# Reading a nanobody interface with a DUF4143 protein

The target is a DUF4143 domain-containing protein from Actinomycetes, possibly just one domain of it.

Target sequence: MDVILENRQRQVVAIEVKAASTVRSDDFTGLRRVADRLGDDLIAGIVLYTGTSTLPFGDRMRAVPVSALWQL

Starting nanobody: QVQLQESGGGLVQAGGSLRLSCAVSGSSVSEFVVDWYRQAPGKQRELVASLDRGGNTEYADSVKGRFTITRDNAKNTVYLQMNSLKPEDTAVYYCHAYRRPEGRGRIVLAYWGQGTQVTVSS

Backbone model:
């Protein structure tokens, strides 16, 4: 999924920042609740972290290196 | 920047009470949906209480009738009043906050506090 937002109606990306090099499924508990509340309007839930790999965490959820923001 | 800081945790006897605080800096607390979560050792993080912008609340069944979430806009703080505490309430408690999105193509930032330990002894 492309993190860069397209110009689409009612599309939301929810982002959390974690100052750590590791991410666990429990780090997504808040974003999963946001997804439940927003339904299909949420297209991605992202934890930005200080690790090096983009990692999937289930439906629409992924951990993304904060360094990825500087490579655009 | 928006930050959440929890306080008020500690050691308490079963049947006792504690009030947790989630102080918001960098924005008005009134703009957020604020949730309290807890995580006991070896367990998944679970929702405890929720307070939306309109003042509507939601509670986990395990705490309903014992815990109350409130907001004080003048102090920019959300509280979790915890009464009739039981040993199974022992956990690290976290506040989580986000604004509901308005308009199209919006980015929603969500925030966690650092957590505060609550220990209930029998």

The target's site combines a strand (Val12 to Glu16), the adjoining loop residue Gln11, and a helical surface running from Asp26 to Leu38. Every swap is in the nanobody, whose numbering is sequential rather than an antibody scheme. All structures and binding changes here are computed, not measured in a lab.

## Candidate 1

Q: Is R106G a gain-of-affinity swap?

A: Yes, predicted affinity improves. In CDR3, Gly106 keeps the backbone hydrogen bonds that Arg106 makes with target Gln11 and Val13, so the side chain seems dispensable. Framework Arg45 also gains contact with target Thr29. This becomes the running best.

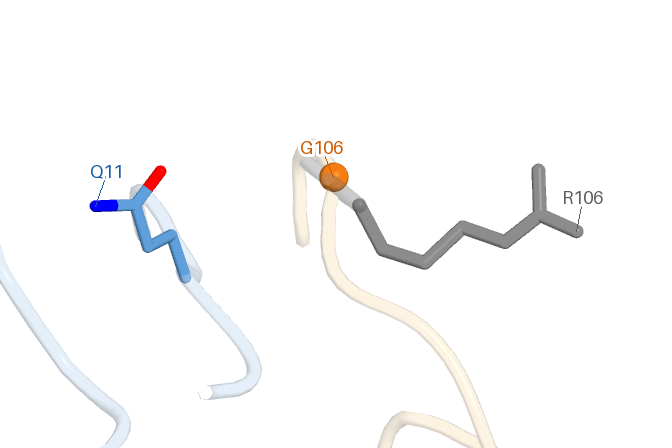
R106G beside target Gln11, with the old side chain gray, the new one orange and target residues blue. Throughout, dashed lines are the polar contacts of just the one model drawn; a bond that most other predictions lack is treated as absent in the text.

## Candidate 2

Q: What does E58M/P101S do to the interaction?

A: It loosens it greatly in the model. CDR2 trades Glu58's salt bridge with target Arg33 for a glancing methionine contact, and CDR3 loses Pro101's packing against target Val12 and Leu38. Either loss could be responsible.

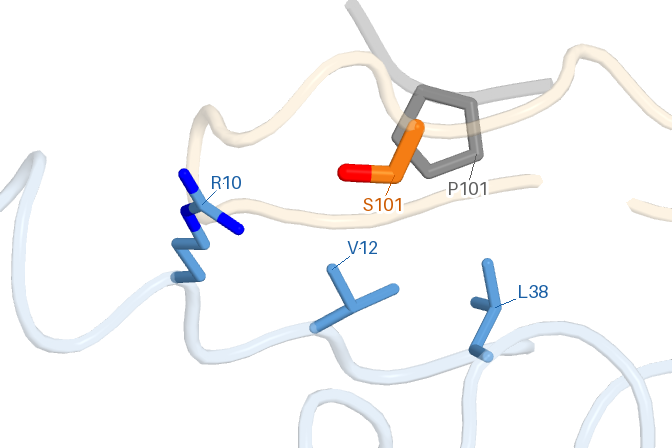
P101S with target Arg10, Val12 and Leu38.

## Candidate 3

Q: True or false: with G106L/V108F, the nanobody binds less well than the running best.

A: True, it is predicted to bind far less well, with no reliable placement. Both positions normally bond to the target's backbone, and Val108 also rests against target Val12 and Ala14. Extra bulk may obstruct this strand pairing, though neither swap is isolated.

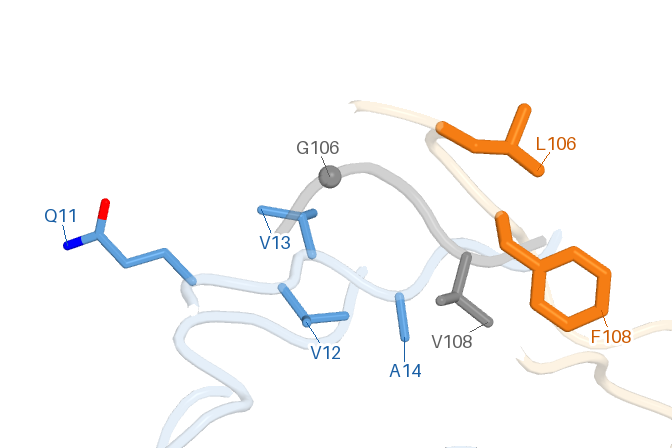
G106L/V108F overlaid on the earlier pose, with target Gln11 through Ala14.

## Candidate 4

Q: Consider P101A/G105R. Does it raise, lower or preserve binding?

A: It raises predicted binding and becomes the running best. Neither new CDR3 residue holds a steady contact, so Pro101's packing and Gly105's light touch disappear. Gly106 loses its bond to target Gln11 and Leu109 its packing on target Ile15, while framework Trp112 gains target Thr29.

These contacts do not explain the gain. Pro101's packing does look expendable, which casts suspicion on E58M in candidate 2.

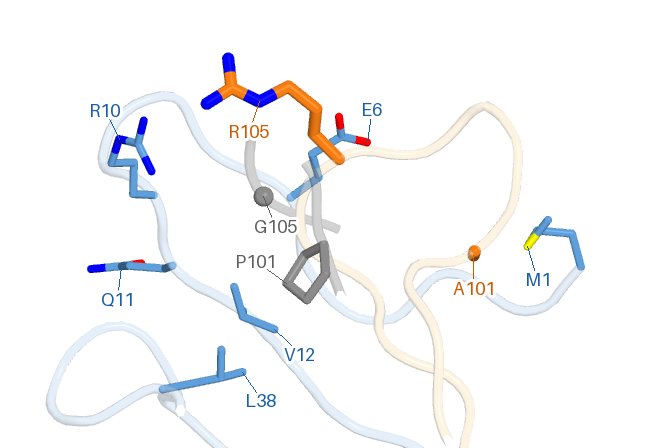
P101A/G105R with target Arg10, Gln11, Val12 and Leu38.

## Candidate 5

Q: Suppose D52N is introduced. What happens to binding?

A: Predicted binding decreases. Asp52 in CDR2 forms a salt bridge with target Arg37, which neutral asparagine only grazes. The nanobody's Tyr98 also loses its hydrogen bond to that arginine. Since the two side chains are similar in shape, charge probably matters.

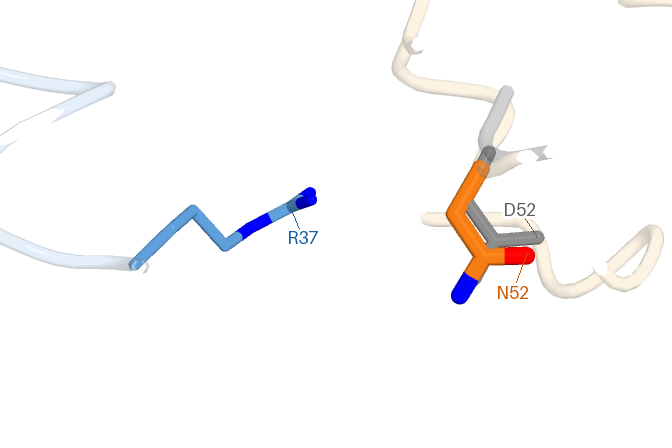
D52N beside target Arg37.

## Candidate 6

Q: Does A110K improve affinity?

A: No, predicted affinity falls sharply, and the model cannot settle on a pose. Ala110 in CDR3 bonds to the backbone of target Ile15 and lies against target Glu16. Lysine might seem a good partner for glutamate, but probably lacks room.

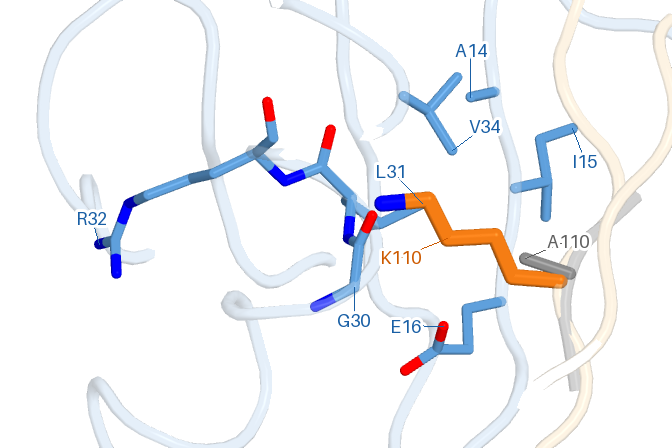
A110K overlaid on the earlier pose, with target Ile15, Glu16, Gly30 and Leu31.

## Candidate 7

Q: Say what I107T does to the interaction.

A: The modelled interaction becomes much looser. Ile107 in CDR3 only brushes target Val13 and Ile15; threonine brushes these plus target Ile4 and Val12. Such faint contacts hardly explain the drop, though a polar hydroxyl may suit this greasy surface poorly.

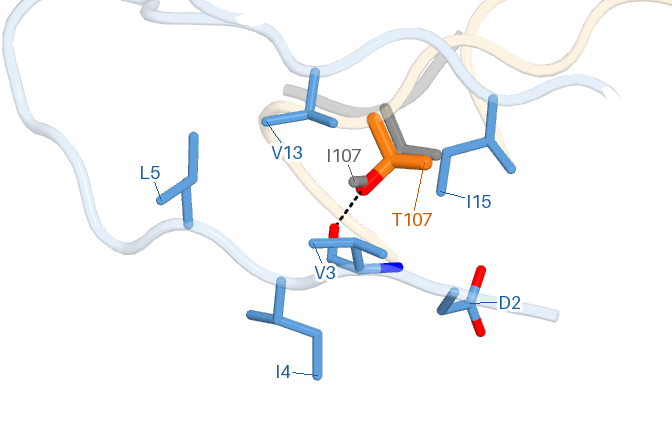
I107T with target Ile4, Val13 and Ile15.

## Candidate 8

Q: True or false: D35E/L109R binds less well than the running best.

A: True, predicted binding is far weaker, with no dependable pose. Asp35 in CDR1 normally forms a salt bridge with target Arg33, and Leu109 in CDR3 skims target Ile15. Either the longer acid or the new charge beside a hydrophobic residue could be at fault.

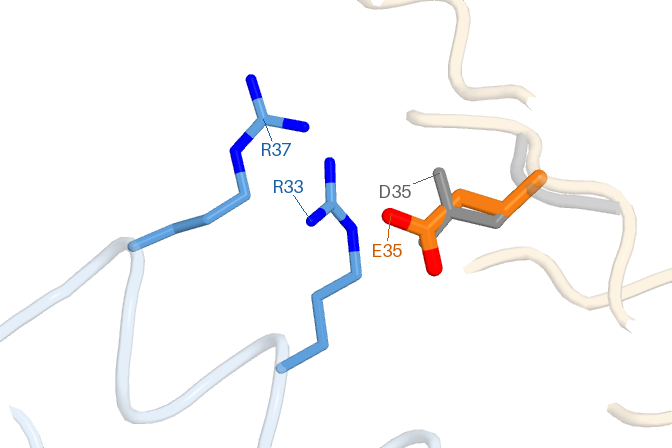
D35E overlaid on the earlier pose, with target Arg33 and Arg37.

## Candidate 9

Q: Does Y98K raise, lower or preserve binding?

A: It lowers predicted binding steeply and leaves the pose uncertain. Tyr98 in CDR3 lies against target Val34 and hydrogen-bonds to target Arg37. Lysine removes the ring and brings positive charge toward an arginine, both plausible penalties.

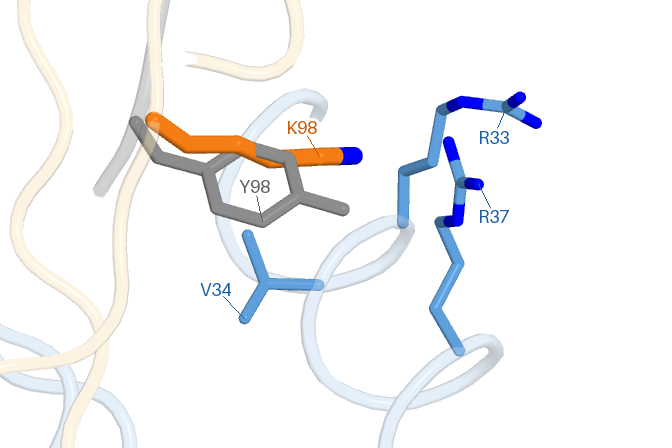
Y98K overlaid on the earlier pose, with target Arg33, Val34 and Arg37.

## Candidate 10

Q: What happens to binding with D52G?

A: Binding is expected to decrease. Glycine makes no lasting contact in place of the salt bridge to target Arg37. Together with D52N, this suggests that the position needs its negative charge.

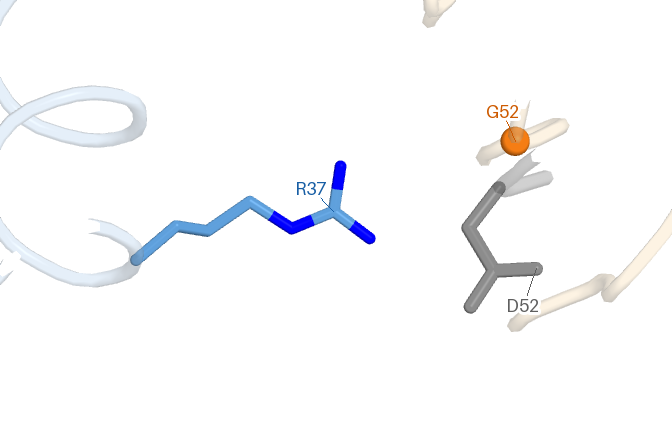
D52G beside target Arg37.

## Candidate 11

Q: Is R105P a gain-of-affinity swap?

A: Yes, computed affinity improves, giving a new running best. Neither arginine nor proline touches the target steadily, so contacts offer no explanation. Proline may stiffen CDR3 just ahead of its strand-pairing segment.

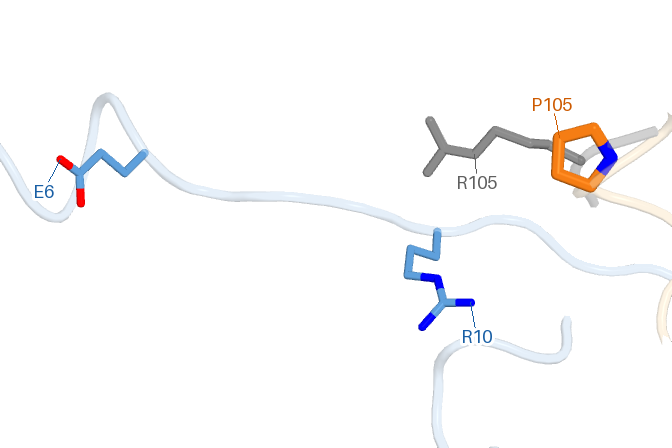
R105P with target Glu6 and Arg10.

## Candidate 12

Q: What does D35E/A110L do to the interaction?

A: It loosens it greatly in the prediction, despite added contacts. Glu35 forms salt bridges with both target Arg33 and Arg37. Leu110 keeps alanine's contacts and adds target Ala14, Gly30 and Leu31, while the nanobody's Arg100 reaches target Ile4 and Asn7.

However, the nanobody's His96 loses its hydrogen bond to target Glu16, and Trp112 leaves target Gly30. The larger side chains may push these neighbours aside, but their effects cannot be separated.

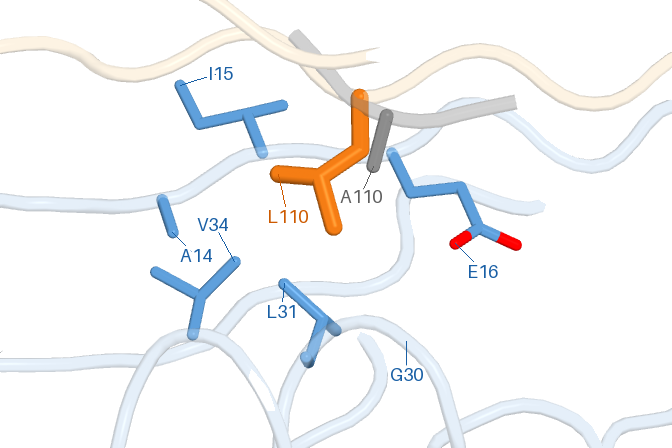
A110L with target Ala14, Ile15, Glu16, Gly30 and Leu31.

## Candidate 13

Q: True or false: Y98F binds less well than the running best.

A: True, predicted binding weakens. Phenylalanine keeps tyrosine's contact with target Val34 and adds packing on target Arg37, while Asp35 gains packing on target Arg33. But framework Arg45 and Trp112 lose target Thr29 and Gly30, respectively. The hydroxyl seems useful, although its earlier bond to Arg37 is already absent in the running best, leaving the reason unclear.

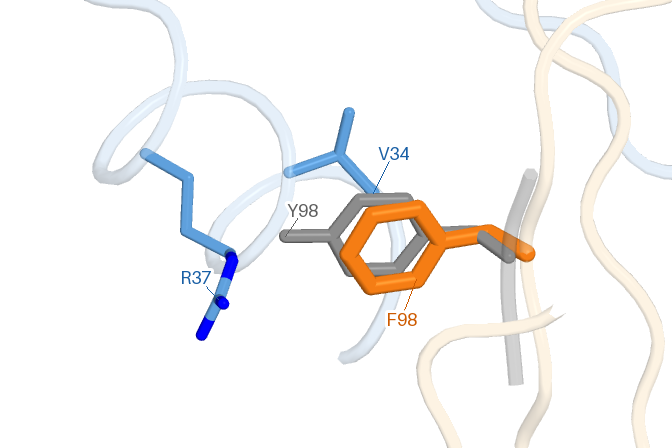
Y98F with target Val34 and Arg37.

## Candidate 14

Q: Consider I107R. Does it raise, lower or preserve binding?

A: It lowers predicted binding drastically, with no convincing pose. In the running best, Ile107 packs against target Ile15. Like the threonine result, this suggests a preference for a hydrophobic side chain.

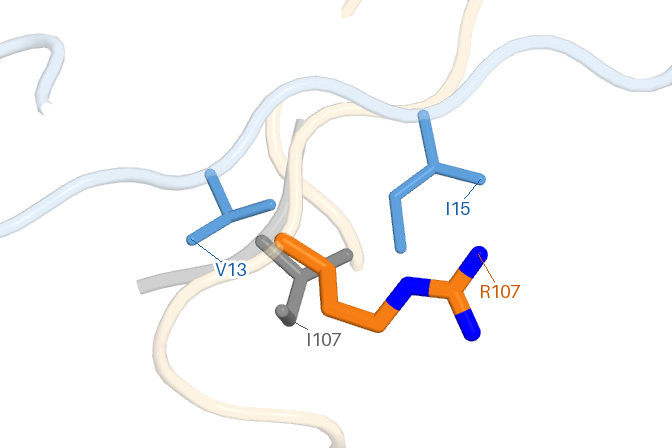
I107R overlaid on the earlier pose, with target Val13 and Ile15.

## Candidate 15

Q: Suppose G106I is introduced. What happens to binding?

A: Predicted binding drops sharply, and placement becomes unreliable. Gly106 bonds to the backbone of target Val13. The starting arginine also made that bond, so size alone is an unlikely explanation; isoleucine's branching close to the backbone may interfere.

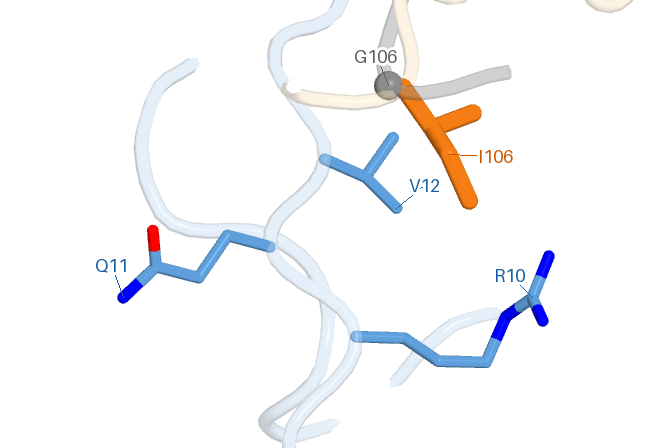
G106I with target Arg10, Gln11 and Val12.

## Candidate 16

Q: Does D35P/G106R improve affinity?

A: No, predicted affinity is far lower, and no firm pose emerges. Proline removes the acid that pairs with target Arg33 and may distort the nanobody's backbone. Arg106 bonded to target Val13 in the starting design, so D35P is the likelier cause, though it is not tested alone.

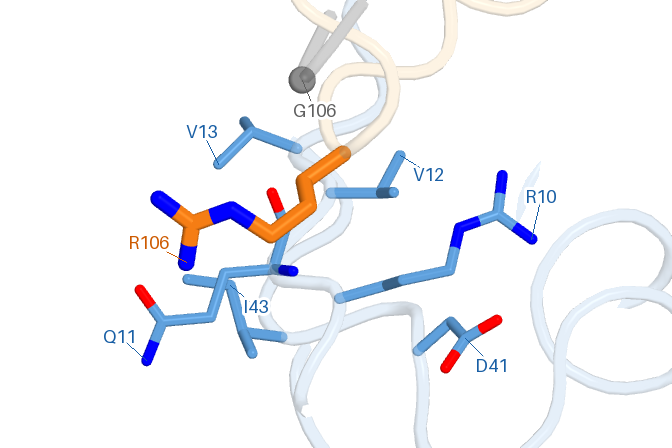
G106R overlaid on the earlier pose, with target Arg10 through Val13.

## Candidate 17

Q: Say what A110N does to the interaction.

A: It greatly loosens the predicted interaction, leaving no trustworthy pose. Asparagine is only modestly larger than the alanine that nestles by target Ile15 and Glu16. With the lysine and leucine variants, this suggests very little spare room.

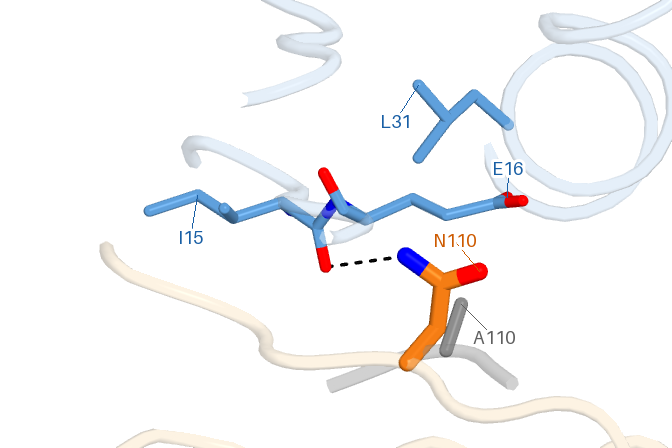
A110N with target Ile15, Glu16 and Leu31.

## The resulting design

Candidate 11 is the overall best, carrying P101A/G105P/R106G relative to the start. Its predicted binding is far better than the starting nanobody's, and its modelled interface is confident.

Final sequence: QVQLQESGGGLVQAGGSLRLSCAVSGSSVSEFVVDWYRQAPGKQRELVASLDRGGNTEYADSVKGRFTITRDNAKNTVYLQMNSLKPEDTAVYYCHAYRRAEGRPGIVLAYWGQGTQVTVSS

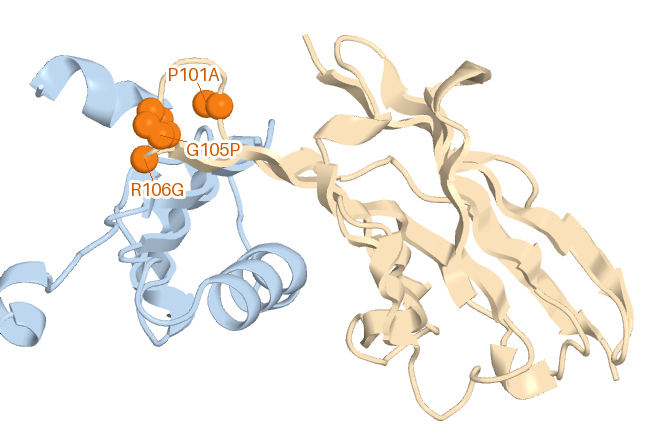
The whole final complex, with the target pale blue, the nanobody pale orange and side chains that differ from the start as orange spheres.

## What this target wants

The predictions favor backbone pairing with the target's strand: nanobody Gly106, Val108 and Ala110 bond to target Val13 and Ile15. They favor glycine at 106, hydrophobic isoleucine at 107 and small alanine at 110. Val108 covers target Val12 and Ala14, though it is never changed alone.

Along the target's helix, the predictions favor acids facing the arginines. Nanobody Asp52 pairs with target Arg37, and Asp35 and Glu58 with target Arg33; only Asp52 is tested in isolation. Against target Val34, Tyr98 is preferred to phenylalanine and especially to lysine.

Several untested nanobody residues complete the modelled interface. His96 and Trp112 hydrogen-bond to target Glu16, Ser50 to both target arginines, and Gln39 to target Asp26, while Tyr37 and Arg45 rest on target Thr29 and Leu47 on target Arg33.

The predictions argue against enlarging position 110, putting isoleucine at 106, making 107 polar or removing the charge at 52. The favored swaps all lie in CDR3 from 101 to 106, and none adds a steady side-chain contact of its own, which suggests that loop shape matters more there than extra contact.